Designing a minibinder for a universal stress protein

Target, a universal stress protein from Eubacteriales: MNVKKILVPVDGSETSKNAAAQAVQLARKCGSEITFLIVVELKSDIAFTHTSGTIIKDEYYSVVSTMIDLKTKRDTKTLDELVESLDCSDLKTEKTLLVGDASHQIVETAEQGKFDMIIMGHRGMNPIKRFFLGSVAKKVIEDAPCSVLVIK

Starting binder, 82 residues: KYRLVPTVRLTEINTPGEPTEYRPRITFDIYPEDSDDPDNPVERFVYEGSYIGKPVSEVTDKMKDAFKKLFAEAVAKLEELN

Modelled complex:
Amino acid sequence: MNVKKILVPVDGSETSKNAAAQAVQLARKCGSEITFLIVVELKSDIAFTHTSGTIIKDEYYSVVSTMIDLKTKRDTKTLDELVESLDCSDLKTEKTLLVGDASHQIVETAEQGKFDMIIMGHRGMNPIKRFFLGSVAKKVIEDAPCSVLVIK
Amino acid sequence: KYRLVPTVRLTEINTPGEPTEYRPRITFDIYPEDSDDPDNPVERFVYEGSYIGKPVSEVTDKMKDAFKKLFAEAVAKLEELN
Repeated sequence: MNVKKILVPVDGSETSKNAAAQAVQLARKCGSEITFLIVVELKSDIAFTHTSGTIIKDEYYSVVSTMIDLKTKRDTKTLDELVESLDCSDLKTEKTLLVGDASHQIVETAEQGKFDMIIMGHRGMNPIKRFFLGSVAKKVIEDAPCSVLVIK
Repeated sequence: KYRLVPTVRLTEINTPGEPTEYRPRITFDIYPEDSDDPDNPVERFVYEGSYIGKPVSEVTDKMKDAFKKLFAEAVAKLEELN
């Protein structure tokens, strides 16, 4: 099978950085495009649900807009620094920042972009148990429309 | 009983020898509260753009404006449905 499009979720962890580096190596061998993806999760307590009241709507606008600004700027800098360190200027690359649910957005991105492979870290930034898959990686493996390579 | 789900995406595309392109997308989807089918919202509000050779700050400013407008429309529809 020809690997033309590779999706690489990144969250700043060492395993996700290792996954990105391995994806670049594979892309050079296969002539693949790479999409680096950061998903910024909103805290559940600020997710909008139907409410009665204009004040709650205005508060939601303010909080979400502020969080998008702060997370977009910081996560974009982190992504830019990682991609620059990989020396992949000879490849077609995409850098995507998403705000949403991480596992759902990774799977949906792979479906909509018709990606051939997801290459991702075994665990994220909060590894409570070293011997188990992180919750995002587990959900992606279960639901992905394509092959998933998990980097330890 | 309905829920509103936002998605915000900003993609930067770098093709060797070509200027950088930014593709923002903002979606507000309305689902029945107990729906587990993400492909079938009862209502969808979308903003998309394509910006070649523009600074990212210009793109994010337009995204904030679009977010405000779409959110107001989506909430009005959500209230109508409930």

The site had two parts. The binder's first strand paired with the target strand running from Thr93 to Val99, while its helix lay against a target helix bearing Tyr60, Tyr61, Val64 and Asp69. All structures and binding effects here came from computer prediction, not experiment. Each round mutated the best binder so far, called the parent, and was compared with it.

1. With V5D and T7L, the binder was predicted to bind better. On the first strand, Thr7 had only grazed target Leu98, Val99 and Gln105, whereas Leu7 packed against Leu98, plausibly a better hydrophobic match. Position 5 made no lasting contact before or after, though neither mutation was tested alone. Both were carried forward.

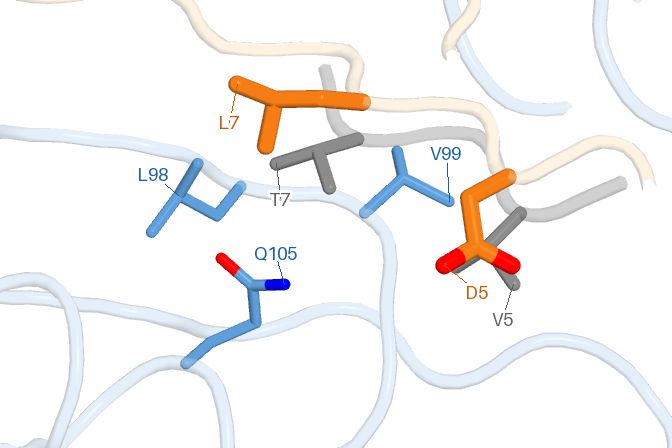
T7L and V5D near target Leu98, Val99 and Gln105, with old side chains gray, new ones orange and target residues blue. Throughout, dashed lines are the polar contacts of just the one model drawn; a bond that most other predictions lack is treated as absent in the text.

2. N14H and L78Y gave a predicted gain. At the strand's end, His14 kept the backbone hydrogen bond to target Thr93, and also packed against Ser89 and hydrogen-bonded to its backbone. The ring may have bridged to that loop better than asparagine, while helix position 78 stayed unengaged. This design became the parent.

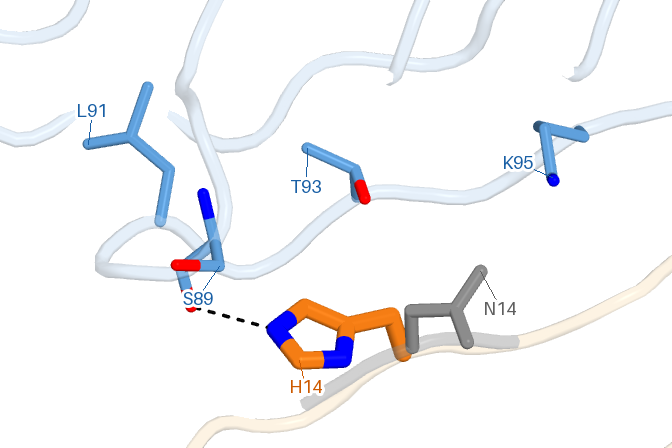
N14H with target Ser89, Leu91, Thr93 and Lys95.

3. P16D and V75W brought a large predicted loss. Binder Pro16 had nestled against the target loop of Asp90, Leu91 and Lys92, but aspartate merely brushed Ser89, perhaps repelled by Asp90. On the helix, Trp75 added target Ile55, Ile56 and Tyr60 to valine's contact with Lys57, yet this did not rescue the pair.

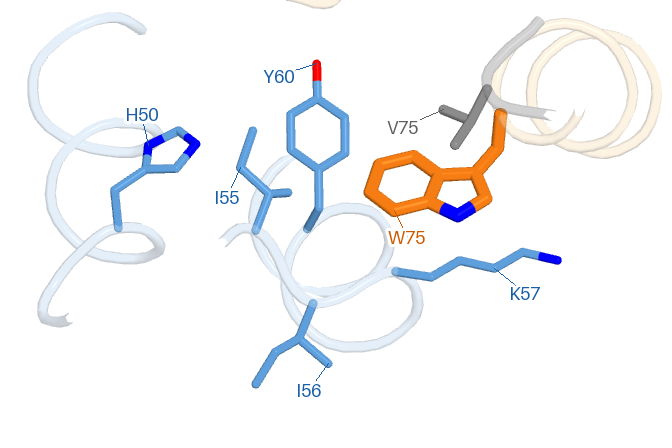
V75W with target His50, Ile55, Ile56, Lys57 and Tyr60.

4. The binder carrying P16E and F71W was predicted to bind far worse. No reliable complex emerged, so the new contacts were unknown. The mutations replaced the loop-packing proline and enlarged a helix side chain that had rested on target Tyr60 and Tyr61; either could have been responsible.

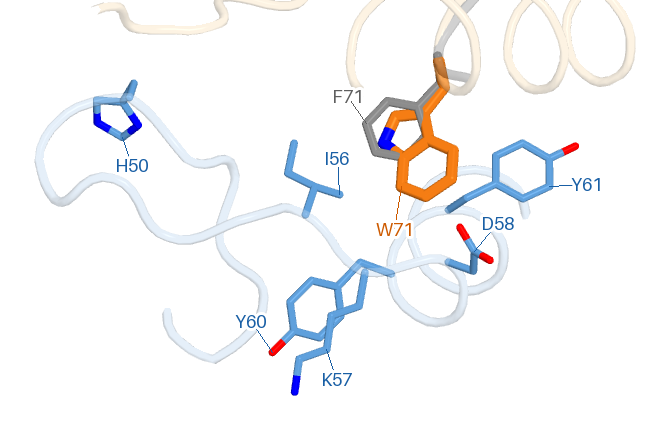
F71W with target Lys57, Tyr60, Tyr61 and their neighbors.

5. For E12M and K68R, the predicted loss was large, and the binding arrangement uncertain. On the strand, Glu12 had formed a salt bridge with target Lys95, despite lying near the like-charged Asp80. Methionine could not supply that charge. Arginine preserved the charge of binder Lys68, which had touched target Tyr61.

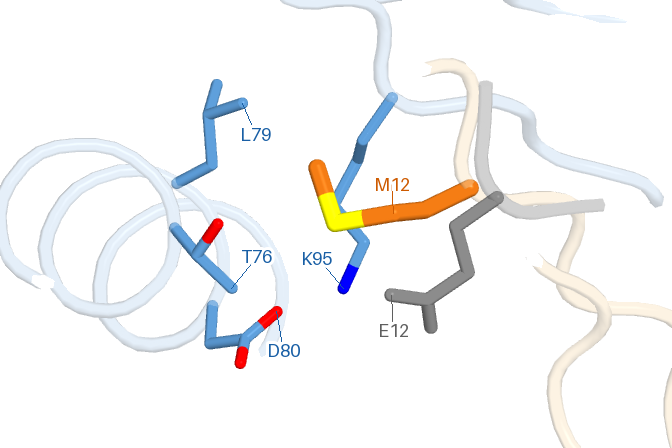
E12M with target Thr76, Leu79, Asp80 and Lys95.

6. V8A with P16L was predicted to bind much worse, and the model could not place it reliably. Binder Val8 had packed against target Ile68 and Val99, which alanine would reach less easily. Leucine, though hydrophobic, lacked proline's backbone-restraining ring.

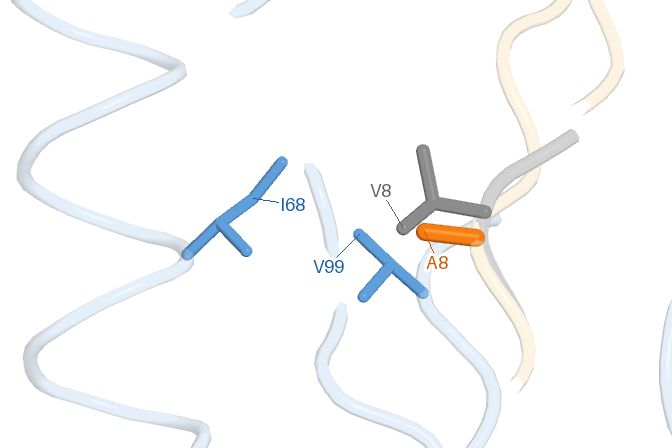
V8A with target Ile68 and Val99.

7. R9K and T15I left predicted binding about the same, so the parent stayed. Lys9 lay across target Thr96 and Leu98 as arginine had, suggesting that either long side chain served. In the binder's loop, Ile15 packed on target Lys92, which threonine had only skimmed, but Pro16 lost that same contact.

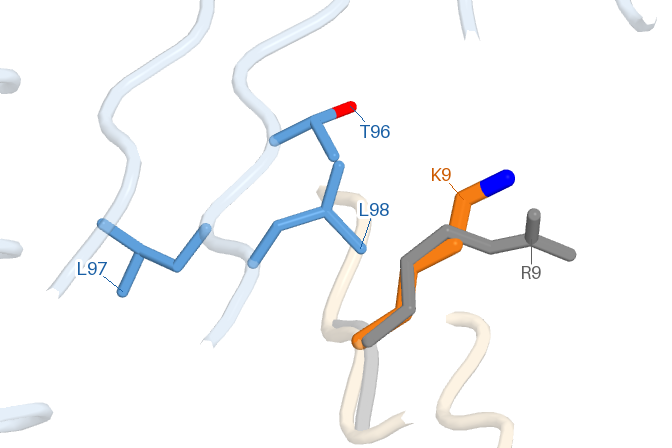
R9K with target Thr96, Leu97 and Leu98.

8. A large predicted loss followed T11H and E12Y, with no dependable model of the complex. Binder Thr11 had packed against target Glu94 and hydrogen-bonded to Thr96. Two bulky rings may have crowded the paired strands, and tyrosine gave up the charge facing target Lys95.

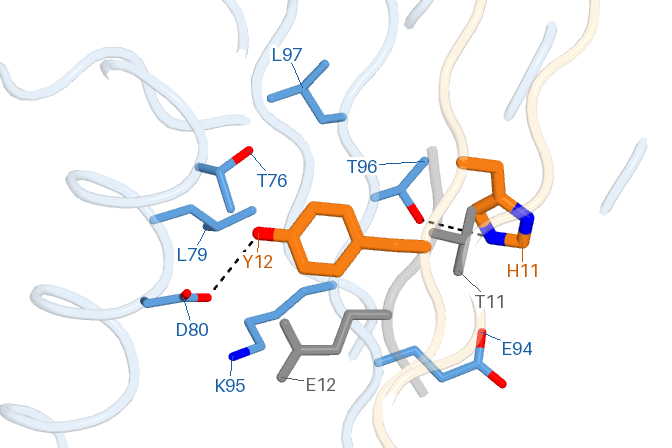
E12Y and T11H with target Asp80, Glu94, Lys95, Thr96 and their neighbors.

9. F67Y and Y78L made no clear difference to predicted binding and were not kept. On the helix, Tyr67 retained phenylalanine's contacts with target Tyr61 and Val64 and added Ile68. Position 78 remained unengaged as leucine, hinting that His14 had mattered more in round 2.

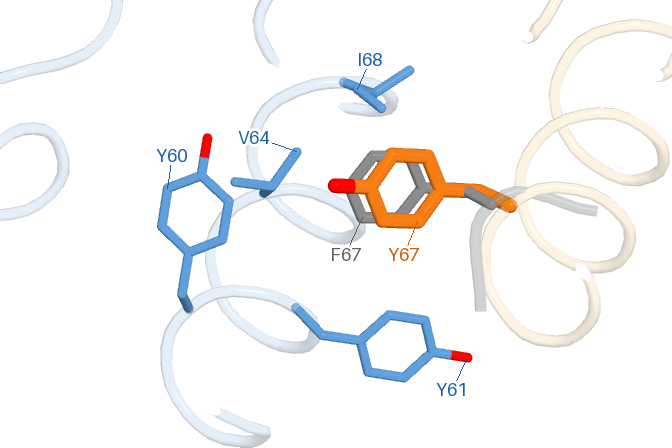
F67Y with target Tyr60, Tyr61, Val64 and Ile68.

10. With K64I and F71K, predicted binding held roughly level. Ile64 traded a salt bridge with target Asp69 for packing on Tyr61 and Ile68. Binder Lys71 left the target's two tyrosines for Ile56 and Lys57, hydrogen-bonding to the latter's backbone. The binder shifted, and its Val8 reached target Val64 and Met67, so new contacts may have offset the old. The parent stayed.

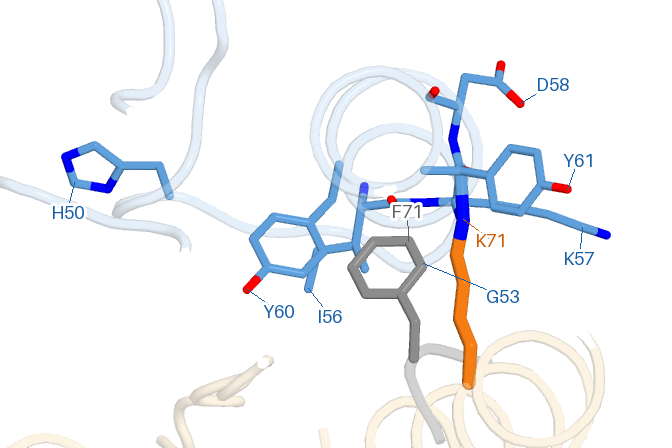
F71K with target Ile56, Lys57, Tyr60, Tyr61 and their neighbors.

11. F67Y and V75A were predicted to bind about as well as the parent, which was retained. This time Tyr67 added target Tyr60 to its contacts, while the smaller Ala75 scarcely reached Lys57. Valine's packing there apparently contributed little, unless the tyrosine compensated.

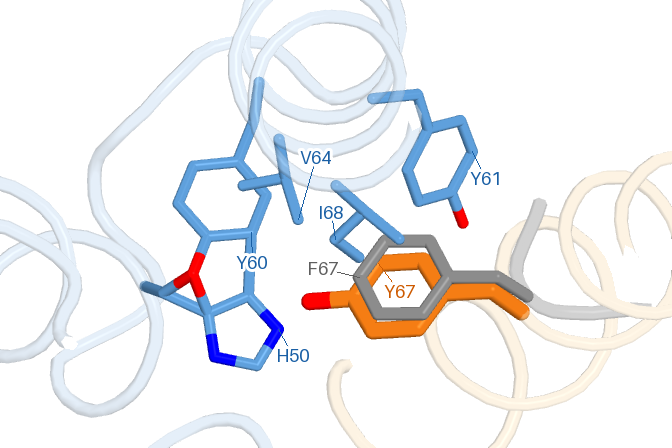
F67Y with target His50, Tyr60, Tyr61, Val64 and Ile68.

12. E12H and K68L produced a large predicted loss. His12 kept the backbone hydrogen bond to target Lys95 and touched Thr76, but formed no salt bridge. Leu68 packed on target Tyr61 and Ser65, while binder Lys64 lost its bridge to Asp69. Added packing seemed a poor substitute for these charge pairs.

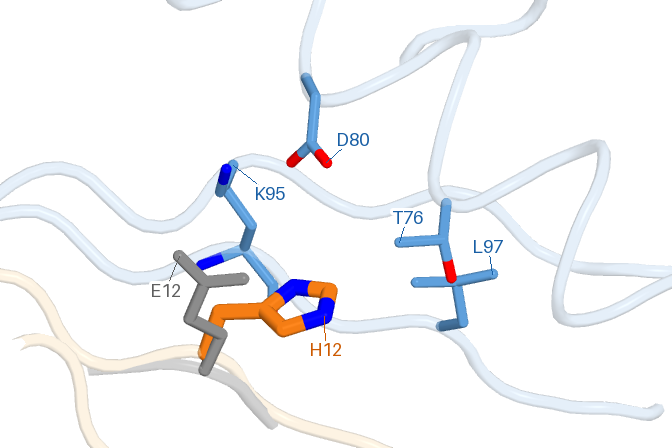
E12H with target Thr76, Asp80, Lys95 and Leu97.

13. After F71M and Y78H, predicted binding was essentially unchanged, as was the parent. Flexible Met71 covered target Tyr60 and Tyr61 and also reached Lys57, so an aromatic ring appeared dispensable. His78 picked up a contact with target Gly53, without evident benefit.

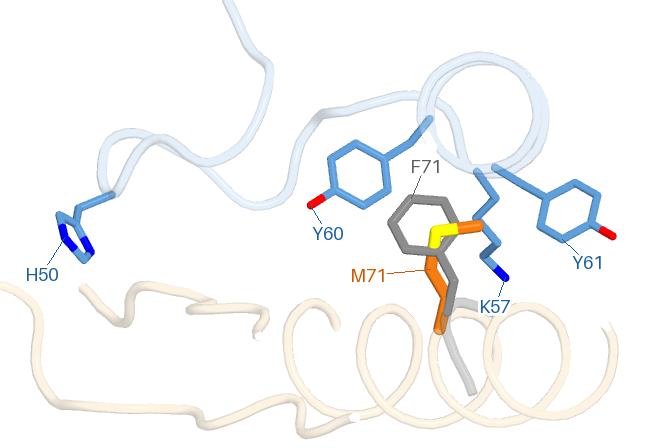
F71M with target His50, Lys57, Tyr60 and Tyr61.

14. R9D with T60P was predicted to bind far worse. The short Asp9 still touched target Leu98 but lost Thr96. Binder Thr60 had lightly touched target Asp69 and Thr72; proline made no lasting contact and, lacking a backbone NH, may have disturbed the helix. The two effects could not be separated.

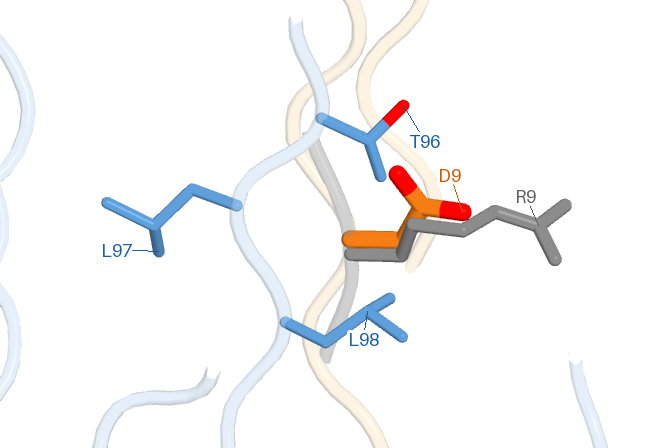
R9D with target Thr96, Leu97 and Leu98.

15. E12A and F67L led to a predicted loss. Ala12 kept the backbone bond and packing with target Lys95, but not the salt bridge. Leu67 preserved contacts with target Tyr61 and Val64 and added Ser65. The missing charge was the likelier cause, even though its removal also ended the repulsion from target Asp80.

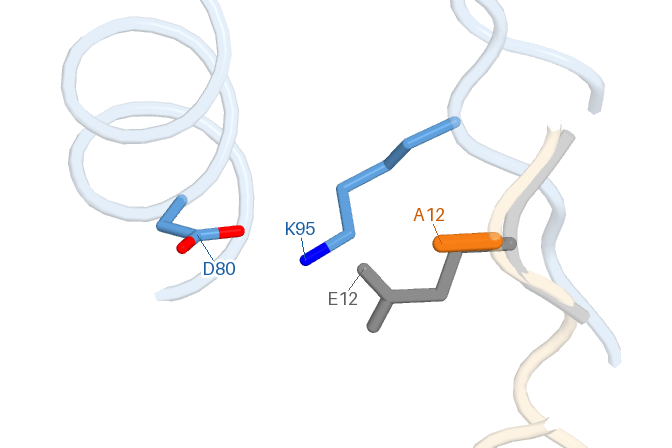
E12A with target Asp80 and Lys95.

16. K64R and E79V were neutral for predicted binding and were set aside. Arg64 maintained the salt bridge to target Asp69. Val79 abandoned glutamate's bridge to target Lys57, suggesting that this pair near the end of the binder's helix mattered little.

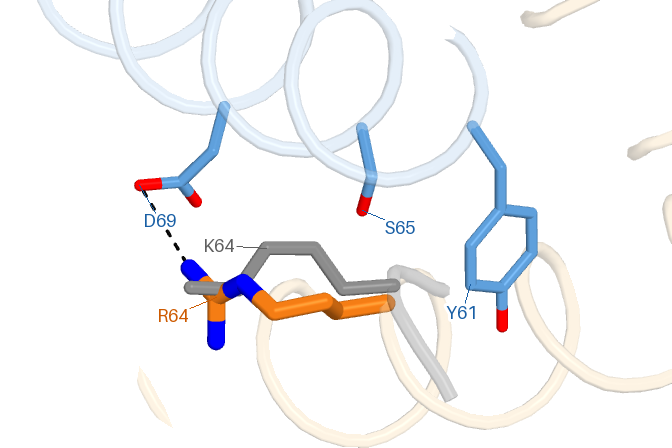
K64R with target Tyr61, Ser65 and Asp69.

17. The design with E12Q and P16W was predicted to bind far worse, and its position on the target was unresolved. Glutamine matched glutamate's size without the charge for target Lys95, while tryptophan put a bulky ring where proline had met the target loop. Either change might have sufficed.

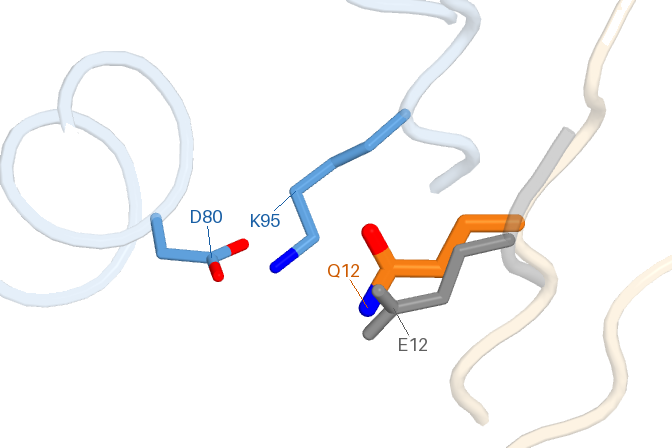
E12Q laid onto the parent's pose, with target Asp80 and Lys95.

18. F71Y and E79K yielded neither a predicted gain nor a loss. Tyr71 stayed on target Tyr60 and Tyr61 and added Ile56. Lys79 made no lasting contact, again removing the bridge to target Lys57 at no apparent cost. The parent stayed.

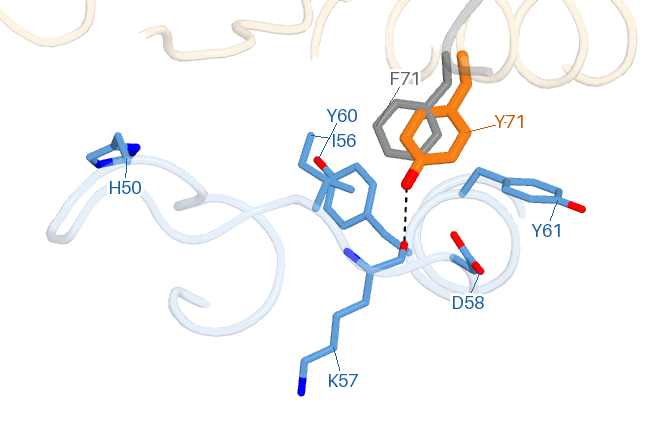
F71Y with target Ile56, Lys57, Tyr60, Tyr61 and their neighbors.

The best design was that of round 2, carrying V5D, T7L, N14H and L78Y. It was confidently modelled and predicted to bind better than the start.

Final binder: KYRLDPLVRLTEIHTPGEPTEYRPRITFDIYPEDSDDPDNPVERFVYEGSYIGKPVSEVTDKMKDAFKKLFAEAVAKYEELN

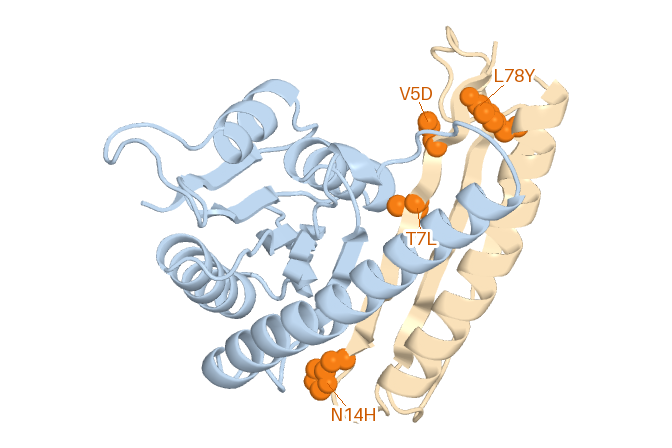
The final complex, with the target pale blue, the binder pale orange and side chains changed from the start as orange spheres.

The predictions favored a binder strand paired along target Thr93 to Val99. On it, they favored hydrophobic Leu7 against Leu98, Val8 against Ile68 and Val99, a long arginine or lysine at position 9, Thr11 hydrogen-bonded to Thr96, and His14 reaching Ser89. The most consistent preferences were for binder Glu12, whose charge met target Lys95, and Pro16, whose compact ring met the loop from Asp90 to Lys92. Every design replacing either was predicted to bind worse, although each carried a second mutation.

The binder's helix was more forgiving. Against the target's tyrosine patch, the predictions accepted phenylalanine or tyrosine at position 67, and those or methionine at 71. Position 64 could pair with target Asp69 as lysine or arginine, and positions 78 and 79 showed little preference. Overall, the predictions argued against removing Glu12's charge or replacing Pro16 and, more tentatively, against shortening side chains 8 and 9 or putting proline into the helix.